User: The target is the flagellar protein FlgN from Pontibacter, and the site is a mostly helical surface with some adjoining loop residues.

Target sequence: MENLVEYLDESLVPLEEKTKTYLDVEHNIRLLEVELLSLQSIRPDFSPDSQDAEQSASAGNLSRKLNDKEKRLAELVEYYKALRQEVINMLPETNRLFELNLGYGPSMVGYFTIDPETHQPLPEPVLRIVH

Starting nanobody: EVQLVESGGGLVQAGGSLRLSCAASGSSSVRLRMRWYRQAPGKQRELVASIWSLFFRAYVDSVKGRFTISRDNAENTLYLQMNSLKPEDTAVYYCWDKSYGPGVQYYWGQGTQVTVSS

Backbone model:
């Protein structure tokens, strides 16, 4: 039996692929934040009035491990912001939902400057991804 | 390089509400974490609430359910919504920012006074 890949609209394939990457990076950020939260719980008293983290670098591998992961988090956040803008730029129109196949059935993606229920301007534009 | 400016403090009666703001200006660095701290007279500065880049928020137990930390991504503004205020919440409230680029840097605001009368 042929493995049927369902493309809901072939002109949206680049957007569909970008949106999948965007959501994957979001997931990786979530995992890294959970990891950092766990590592912070074992870090000795981080004082806001001192830079004990840098001066506790003599405590060795934990401080270096945290620094490496915080650098990675910053890199992922910058990548995530770029991906978000690419998704927005690939949408054919604002204020409209587009149906995409993101791997687990149809999903809806749209970028809104107007509330679709009230027809009033939003305080901030919003990228919506609905499953 | 980053400047943090708090506002929204003041005098309020117990049971009342205030919304603190912290405007971040300057650098194009990546904000990794932002926090609110507070310092009551004669006490050490203590963590009140923390917000991470996307998902996690944490609160000290004494404010859970009453305070909400949030951030406006478009304006680089940190907020603290304080409801059901108690005299014990009286303190100078400080905004704190941990940013990356290049390297990790930390920034403090100047503080805003919150006074809760009984």
């Amino acid at each position: 039996m042929e493995n049927l890949v369902e493309y809901l609209d072939e002109s949206l394939v680049p957007l569909e692929e970008k949106t999948k990457t965007y959501l994957d990076v979001e997931h990786n950020i979530r995992l890294l934040e959970v990891e950092l939260l766990s590592l912070q719980s074992i870090r000795p008293d981080f004082s806001p009035d001192s830079q004990d983290a840098e001066q506790s670098a003599s405590a060795g591998n934990l401080s270096r491990k945290l620094n490496d992961k915080e650098k990675r988090l910053a890199e992922l956040v910058e990548y995530y912001k770029a991906l978000r803008q690419e998704v927005i730029n690939m949408l054919p129109e604002t204020n409209r939902l587009f149906e995409l196949n993101l791997g687990y059935g149809p999903s809806m993606v749209g970028y809104f400057t107007i509330d679709p229920e009230t027809h009033q301007p939003l305080p901030e534009p919003v990228l919506r991804i609905v499953h | 390089e980053v400047q943090l400016v708090e506002s929204g403090g003041g005098l309020v009666q117990a049971g009342g509400s205030l919304r603190l703001s912290c405007a971040a200006s300057g650098s194009s660095s990546v904000r990794l974490r932002m926090r609110w701290y507070r310092q009551a007279p004669g006490k050490q500065r203590e963590l009140v609430a923390s917000i991470w880049s996307l998902f996690f928020r944490a609160y000290v137990d004494s404010v859970k359910g009453r305070f909400t930390i949030s951030r406006d991504n478009a304006e680089n503004t940190l907020y603290l919504q304080m409801n059901s205020l108690k005299p014990e919440d009286t303190a100078v409230y400080y905004c704190w920012d941990k940013s990356y680029g290049p390297g990790v840097q930390y920034y403090w605001g100047q503080g805003t006074q919150v006074t809760v009368s009984s």

How should I read the comparisons?

Expert: All structures and binding effects here are computed estimates, untested by experiment. Each mutant is built on the running best and compared with it. Replacements are always in the binder, and numbering is sequential along each chain, without an antibody scheme.

User: Binder Arg33 in CDR1 forms a salt bridge with target Glu70, which Val104 in CDR3 only grazes. How is binding affected by R33T with V104N?

Expert: It isn't, really, in the prediction, so the starting design stays. Neither new residue holds a steady contact, and the pose shifts. The salt bridge seems dispensable, perhaps offset by new CDR2 packing.

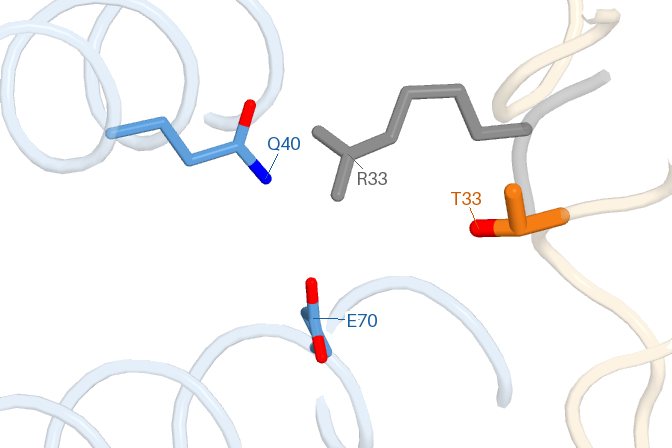
R33T near target Gln40 and Glu70, with the old side chain gray, the new one orange and target residues blue. Dashes in these pictures mark polar contacts in a single prediction; the text follows the consensus of the predictions, so the two can differ.

User: Binder Arg35 brushes target Phe46, while Ser53 in CDR2 hydrogen-bonds to target Glu33 through backbone and side chain. Is binding preserved with R35Y and S53E?

Expert: No, predicted binding is reduced, and no reliable pose emerges. A carboxylate beside target Glu33 may be repelled, though the tyrosine could also be responsible.

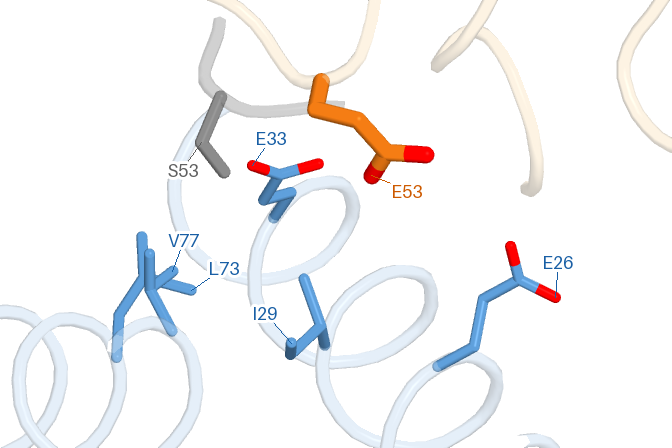
S53E with target Ile29, Glu33, Leu73 and Val77.

User: Binder Tyr106 in CDR3 lightly touches target Ala53 and Glu54. Does the Y106E mutant bind more tightly or more loosely than the running best?

Expert: More loosely, by prediction, and its placement is uncertain. Repulsion from target Glu54 is possible, but such faint contacts explain little.

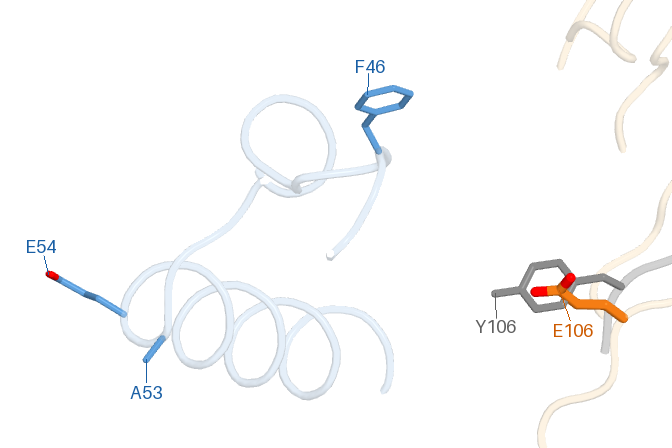
Y106E with target Phe46, Ala53 and Glu54.

User: Binder Phe56 in CDR2 rests against target Glu33 and Val34. What is the predicted consequence of F56Y?

Expert: None. The tyrosine meets target Leu37, and its backbone hydrogen-bonds to Glu33. The hydroxyl apparently adds little, and the replacement is not kept.

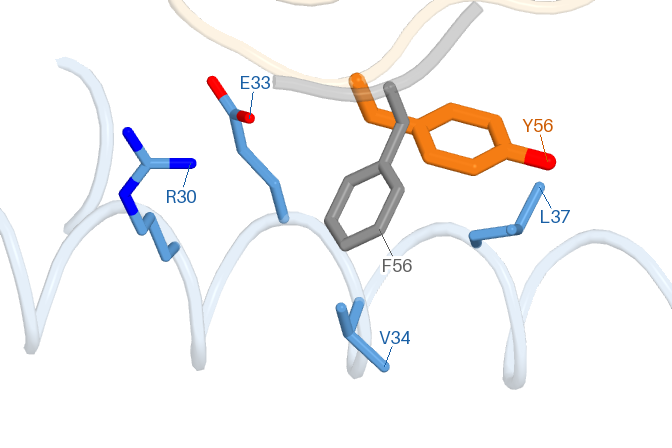
F56Y with target Arg30, Glu33, Val34 and Leu37.

User: Binder Leu54 in CDR2 nestles against target Ile29 and Tyr80, its backbone bonded to Glu33. Does L54R, together with Y106M at the interface's edge, make a weaker binder?

Expert: Yes, a weaker one is predicted, with no dependable pose. Putting a charge into a hydrophobic patch is the likely cost, although the methionine's share is unknown.

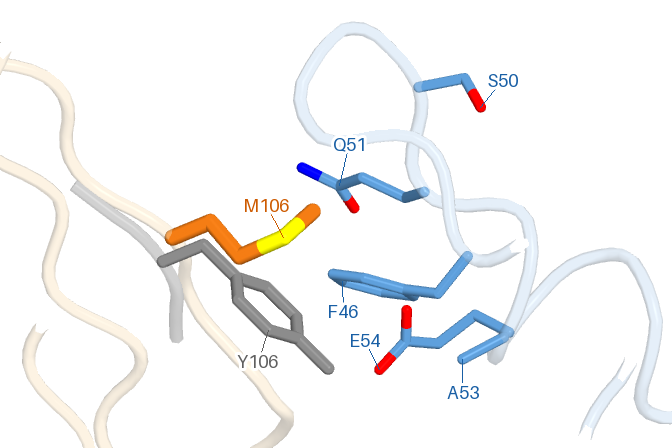
Y106M laid onto the earlier design's pose, with target Phe46, Gln51, Ala53 and Glu54.

User: Binder Leu32 in CDR1 contacts target Glu70, Leu73 and Ala74. Binder Phe55 in CDR2 lies against target Glu26 and Arg30, with a backbone bond to Glu33. How is binding affected by L32I with F55Y?

Expert: Negatively, in the model, which cannot place this mutant confidently. Either the altered branching or the added hydroxyl might disturb the fit.

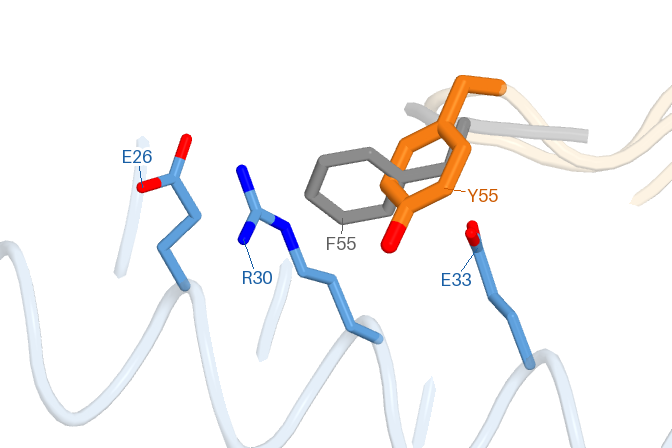
F55Y with target Glu26, Arg30 and Glu33.

User: Is binding preserved when that same leucine alone is replaced, as L32F?

Expert: No, it is predicted to fall, again without a trustworthy pose. The rigid ring is probably too bulky to sit against this helix.

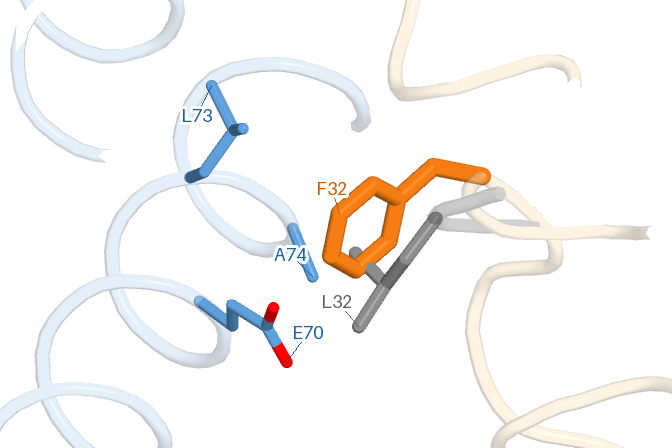
L32F with target Glu70, Leu73 and Ala74.

User: Binder Phe56 still sits on target Glu33 and Val34, and binder Tyr106 skims target Ala53 and Glu54. Is binding tighter or looser with F56H and Y106L?

Expert: Neither; it is modeled as about equal, so the starting design remains. The histidine touches target Leu37 and makes a backbone bond to Glu33, while the leucine grazes target Glu54. Both positions seem to allow some variety.

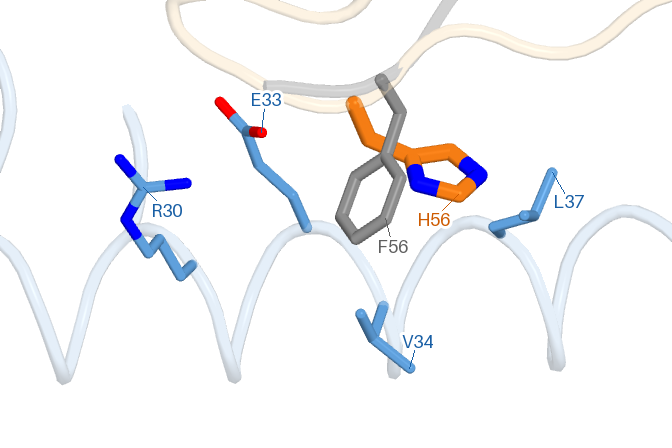
F56H with target Arg30, Glu33, Val34 and Leu37.

User: Binder Trp52 in CDR2 covers target Glu33, Leu36, Leu37 and Gln40, next to the patch under binder Phe56. What is predicted for W52I with F56L?

Expert: Improvement, and a large one, making this the running best. Binder Ile52 contacts target Glu33 and Leu37. Binder Leu56 contacts both plus target Val34, and adds a backbone bond to Glu33, while binder Ser53 loses its own. Smaller aliphatic side chains may let CDR2 settle more closely, since the loop now also reaches target Leu73 and Val77. Neither replacement can be credited alone.

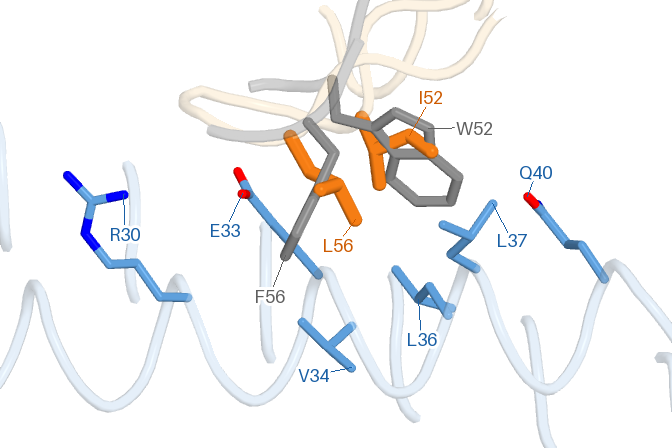
W52I and F56L with target Glu33, Val34, Leu36, Leu37 and Gln40.

User: Binder Val30 in CDR1 leans on target Ala74 and Glu78. Does V30T weaken binding?

Expert: It is predicted to be no weaker, just equivalent, so valine stays. Threonine keeps the target Ala74 contact and hydrogen-bonds to Glu78, which may only repay the cost of shedding water.

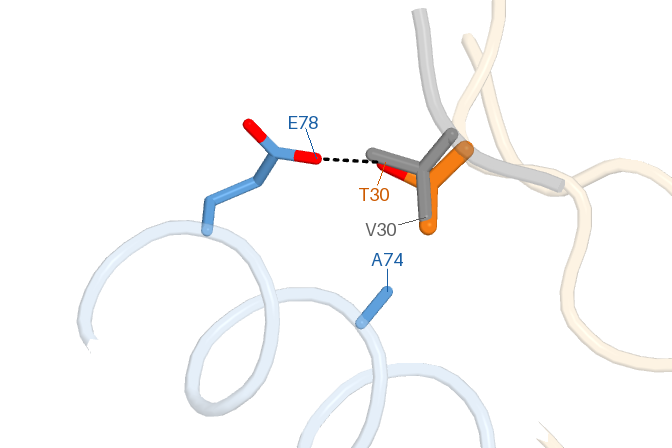
V30T with target Ala74 and Glu78.

User: Binder Ser53 now hydrogen-bonds to target Glu33 and presses against it and Leu73. How is binding affected by S53G?

Expert: Positively, by prediction, and glycine is carried forward. It scarcely touches either residue, but binder Leu32 gains target Val77 and binder Arg35 bonds to target Gln40, while some other packing is lost. Extra backbone freedom may let the loops seat better.

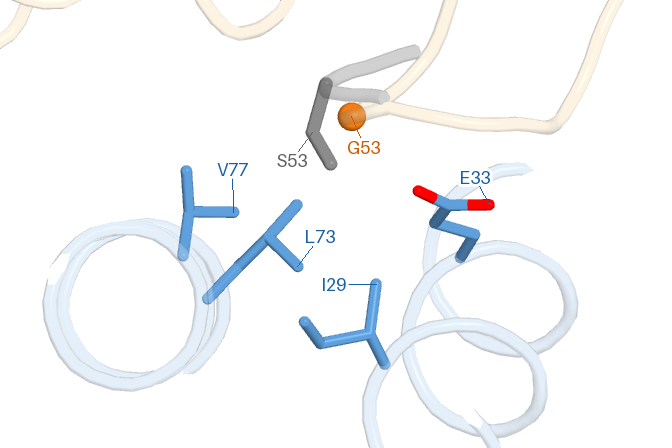
S53G with target Ile29, Glu33, Leu73 and Val77.

User: In this running best, binder Val30 only brushes target Glu78. Is binding preserved with V30A?

Expert: Yes, essentially preserved in the model, and valine is retained. Alanine makes the same glancing contact, suggesting that this side chain contributes little.

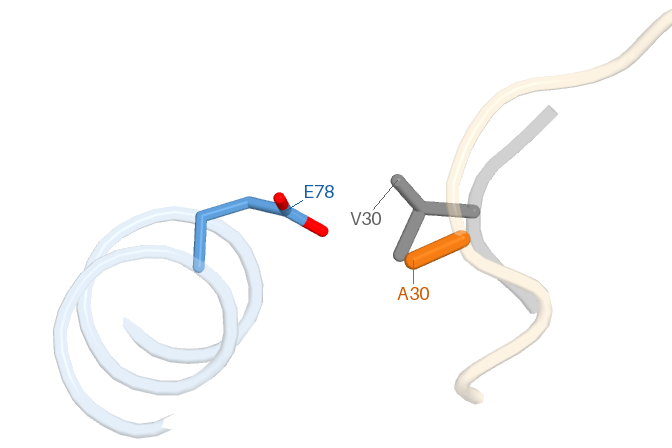
V30A with target Glu78.

User: Binder Ser50 in CDR2 just reaches target Gln40. Binder Phe55 now lies among target Glu26, Ile29, Arg30, Glu33 and Tyr80. Is binding tighter or looser with S50N and F55Y?

Expert: Looser, the prediction says. Yet the asparagine hydrogen-bonds to target Gln40, and the tyrosine to target Glu26 and Tyr80, so the contacts do not explain the decline. Burying either polar group may cost more than its bonds return.

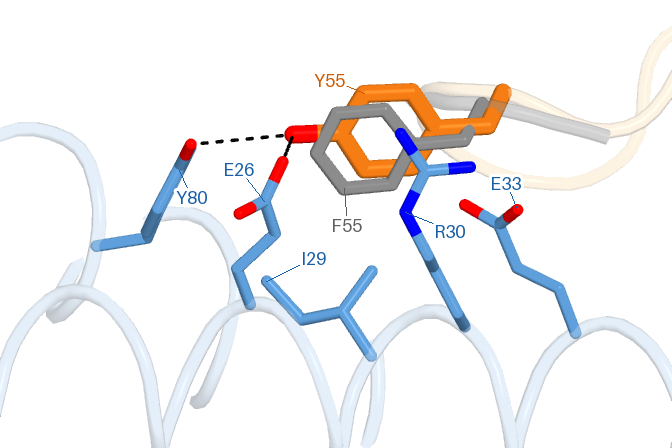
F55Y with target Glu26, Ile29, Arg30, Glu33 and Tyr80.

User: Binder Gly53 hardly meets target Glu33 and Leu73, while Tyr100 in CDR3 touches and hydrogen-bonds to target Glu70. What is the predicted effect of G53K with Y100F?

Expert: None. The lysine lies along target Glu33, Leu73 and Val77, and the phenylalanine meets target Lys71. The pose shifts and binder Leu32 loses much of its packing, so gains and losses may cancel. Neither replacement is kept.

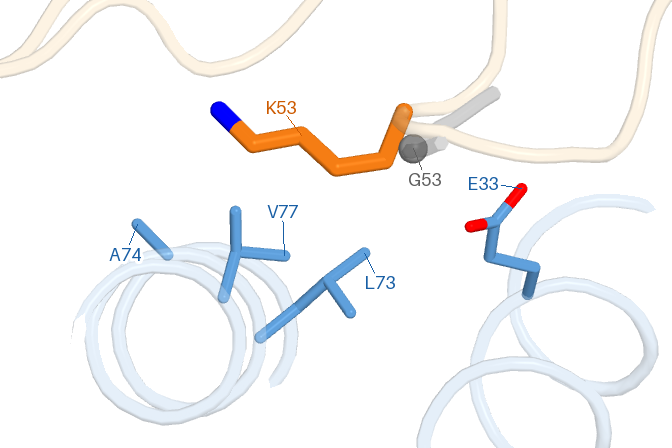
G53K with target Glu33, Leu73, Ala74 and Val77.

User: Binder Arg33 hydrogen-bonds to target Gln40 and pairs with Glu70, while binder Ile52 contacts target Glu33, Leu36 and Leu37. Do R33E and I52W make a weaker binder?

Expert: Yes, weaker as computed. The new glutamate barely reaches target Gln40, and the tryptophan rests on target Leu36, Leu37 and Gln40. Repulsion from target Glu70, renewed bulk in CDR2, or both could account for it.

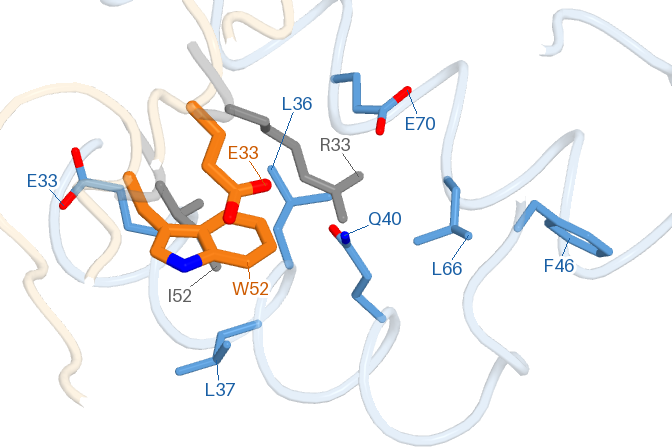
I52W and R33E with target Glu33, Leu36, Leu37, Gln40 and Glu70.

User: Binder Leu32 sits against target Leu73, Ala74 and Val77, and binder Arg33 still links target Gln40 and Glu70. How is binding affected by L32V with R33Q?

Expert: Positively, in the prediction, and both are kept. The valine contacts target Glu70, and the glutamine holds the hydrogen bond to target Gln40. The salt bridge and several hydrogen bonds elsewhere disappear, so contacts alone do not explain the gain. Shorter side chains may fit more easily, but their separate effects are unknown.

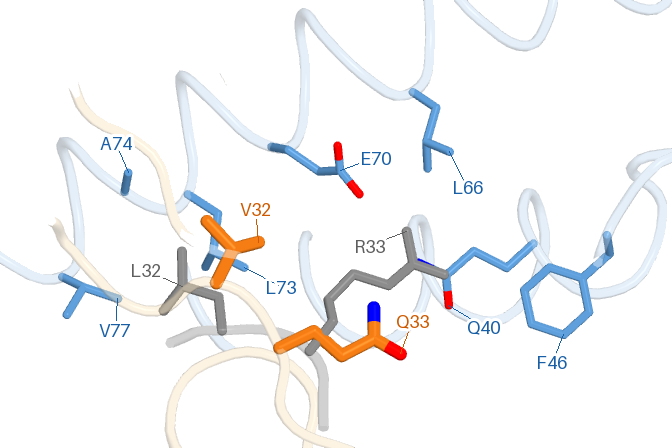
L32V and R33Q with target Gln40, Glu70, Leu73, Ala74 and Val77.

User: Which design is best overall?

Expert: The one carrying L32V, R33Q, W52I, S53G and F56L, which has a confidently modeled interface and is predicted to bind far better than the start.

Final sequence: EVQLVESGGGLVQAGGSLRLSCAASGSSSVRVQMRWYRQAPGKQRELVASIIGLFLRAYVDSVKGRFTISRDNAENTLYLQMNSLKPEDTAVYYCWDKSYGPGVQYYWGQGTQVTVSS

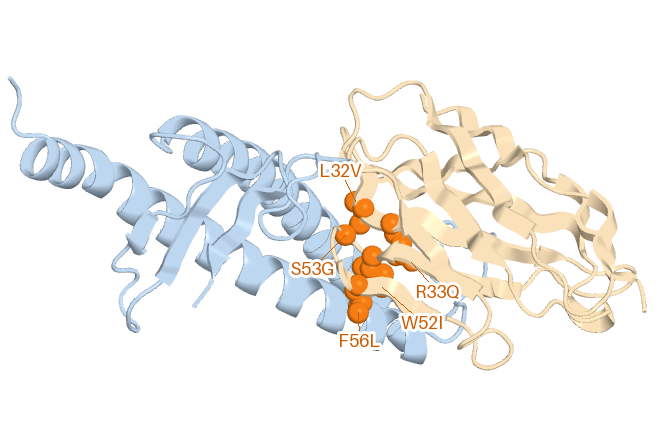
The final complex, with the target pale blue, the binder pale orange and side chains that differ from the start as orange spheres.

User: What does this target want from a binder?

Expert: The predictions favor a hydrophobic CDR2 whose backbone at positions 54 to 56 hydrogen-bonds to target Glu33. That means aliphatic Ile52 and Leu56 around target Leu37, glycine at binder position 53, Leu54 against target Val77 and Tyr80, and binder Phe55 by target Ile29 and Arg30. In CDR1 they favor compact Val32 paired with neutral Gln33, which bonds to target Gln40. Binder Lys98 supplies a salt bridge to target Glu70, and binder Tyr100 rests on target Lys71 and Ala74. Binder position 30 tolerates several small side chains.

They disfavor phenylalanine at binder position 32 and glutamate at 106. Paired replacements also warn, less conclusively, against glutamate at 33 or 53, arginine at 54 and tyrosine at 55. On this surface, fit appears to matter more than added hydrogen bonds.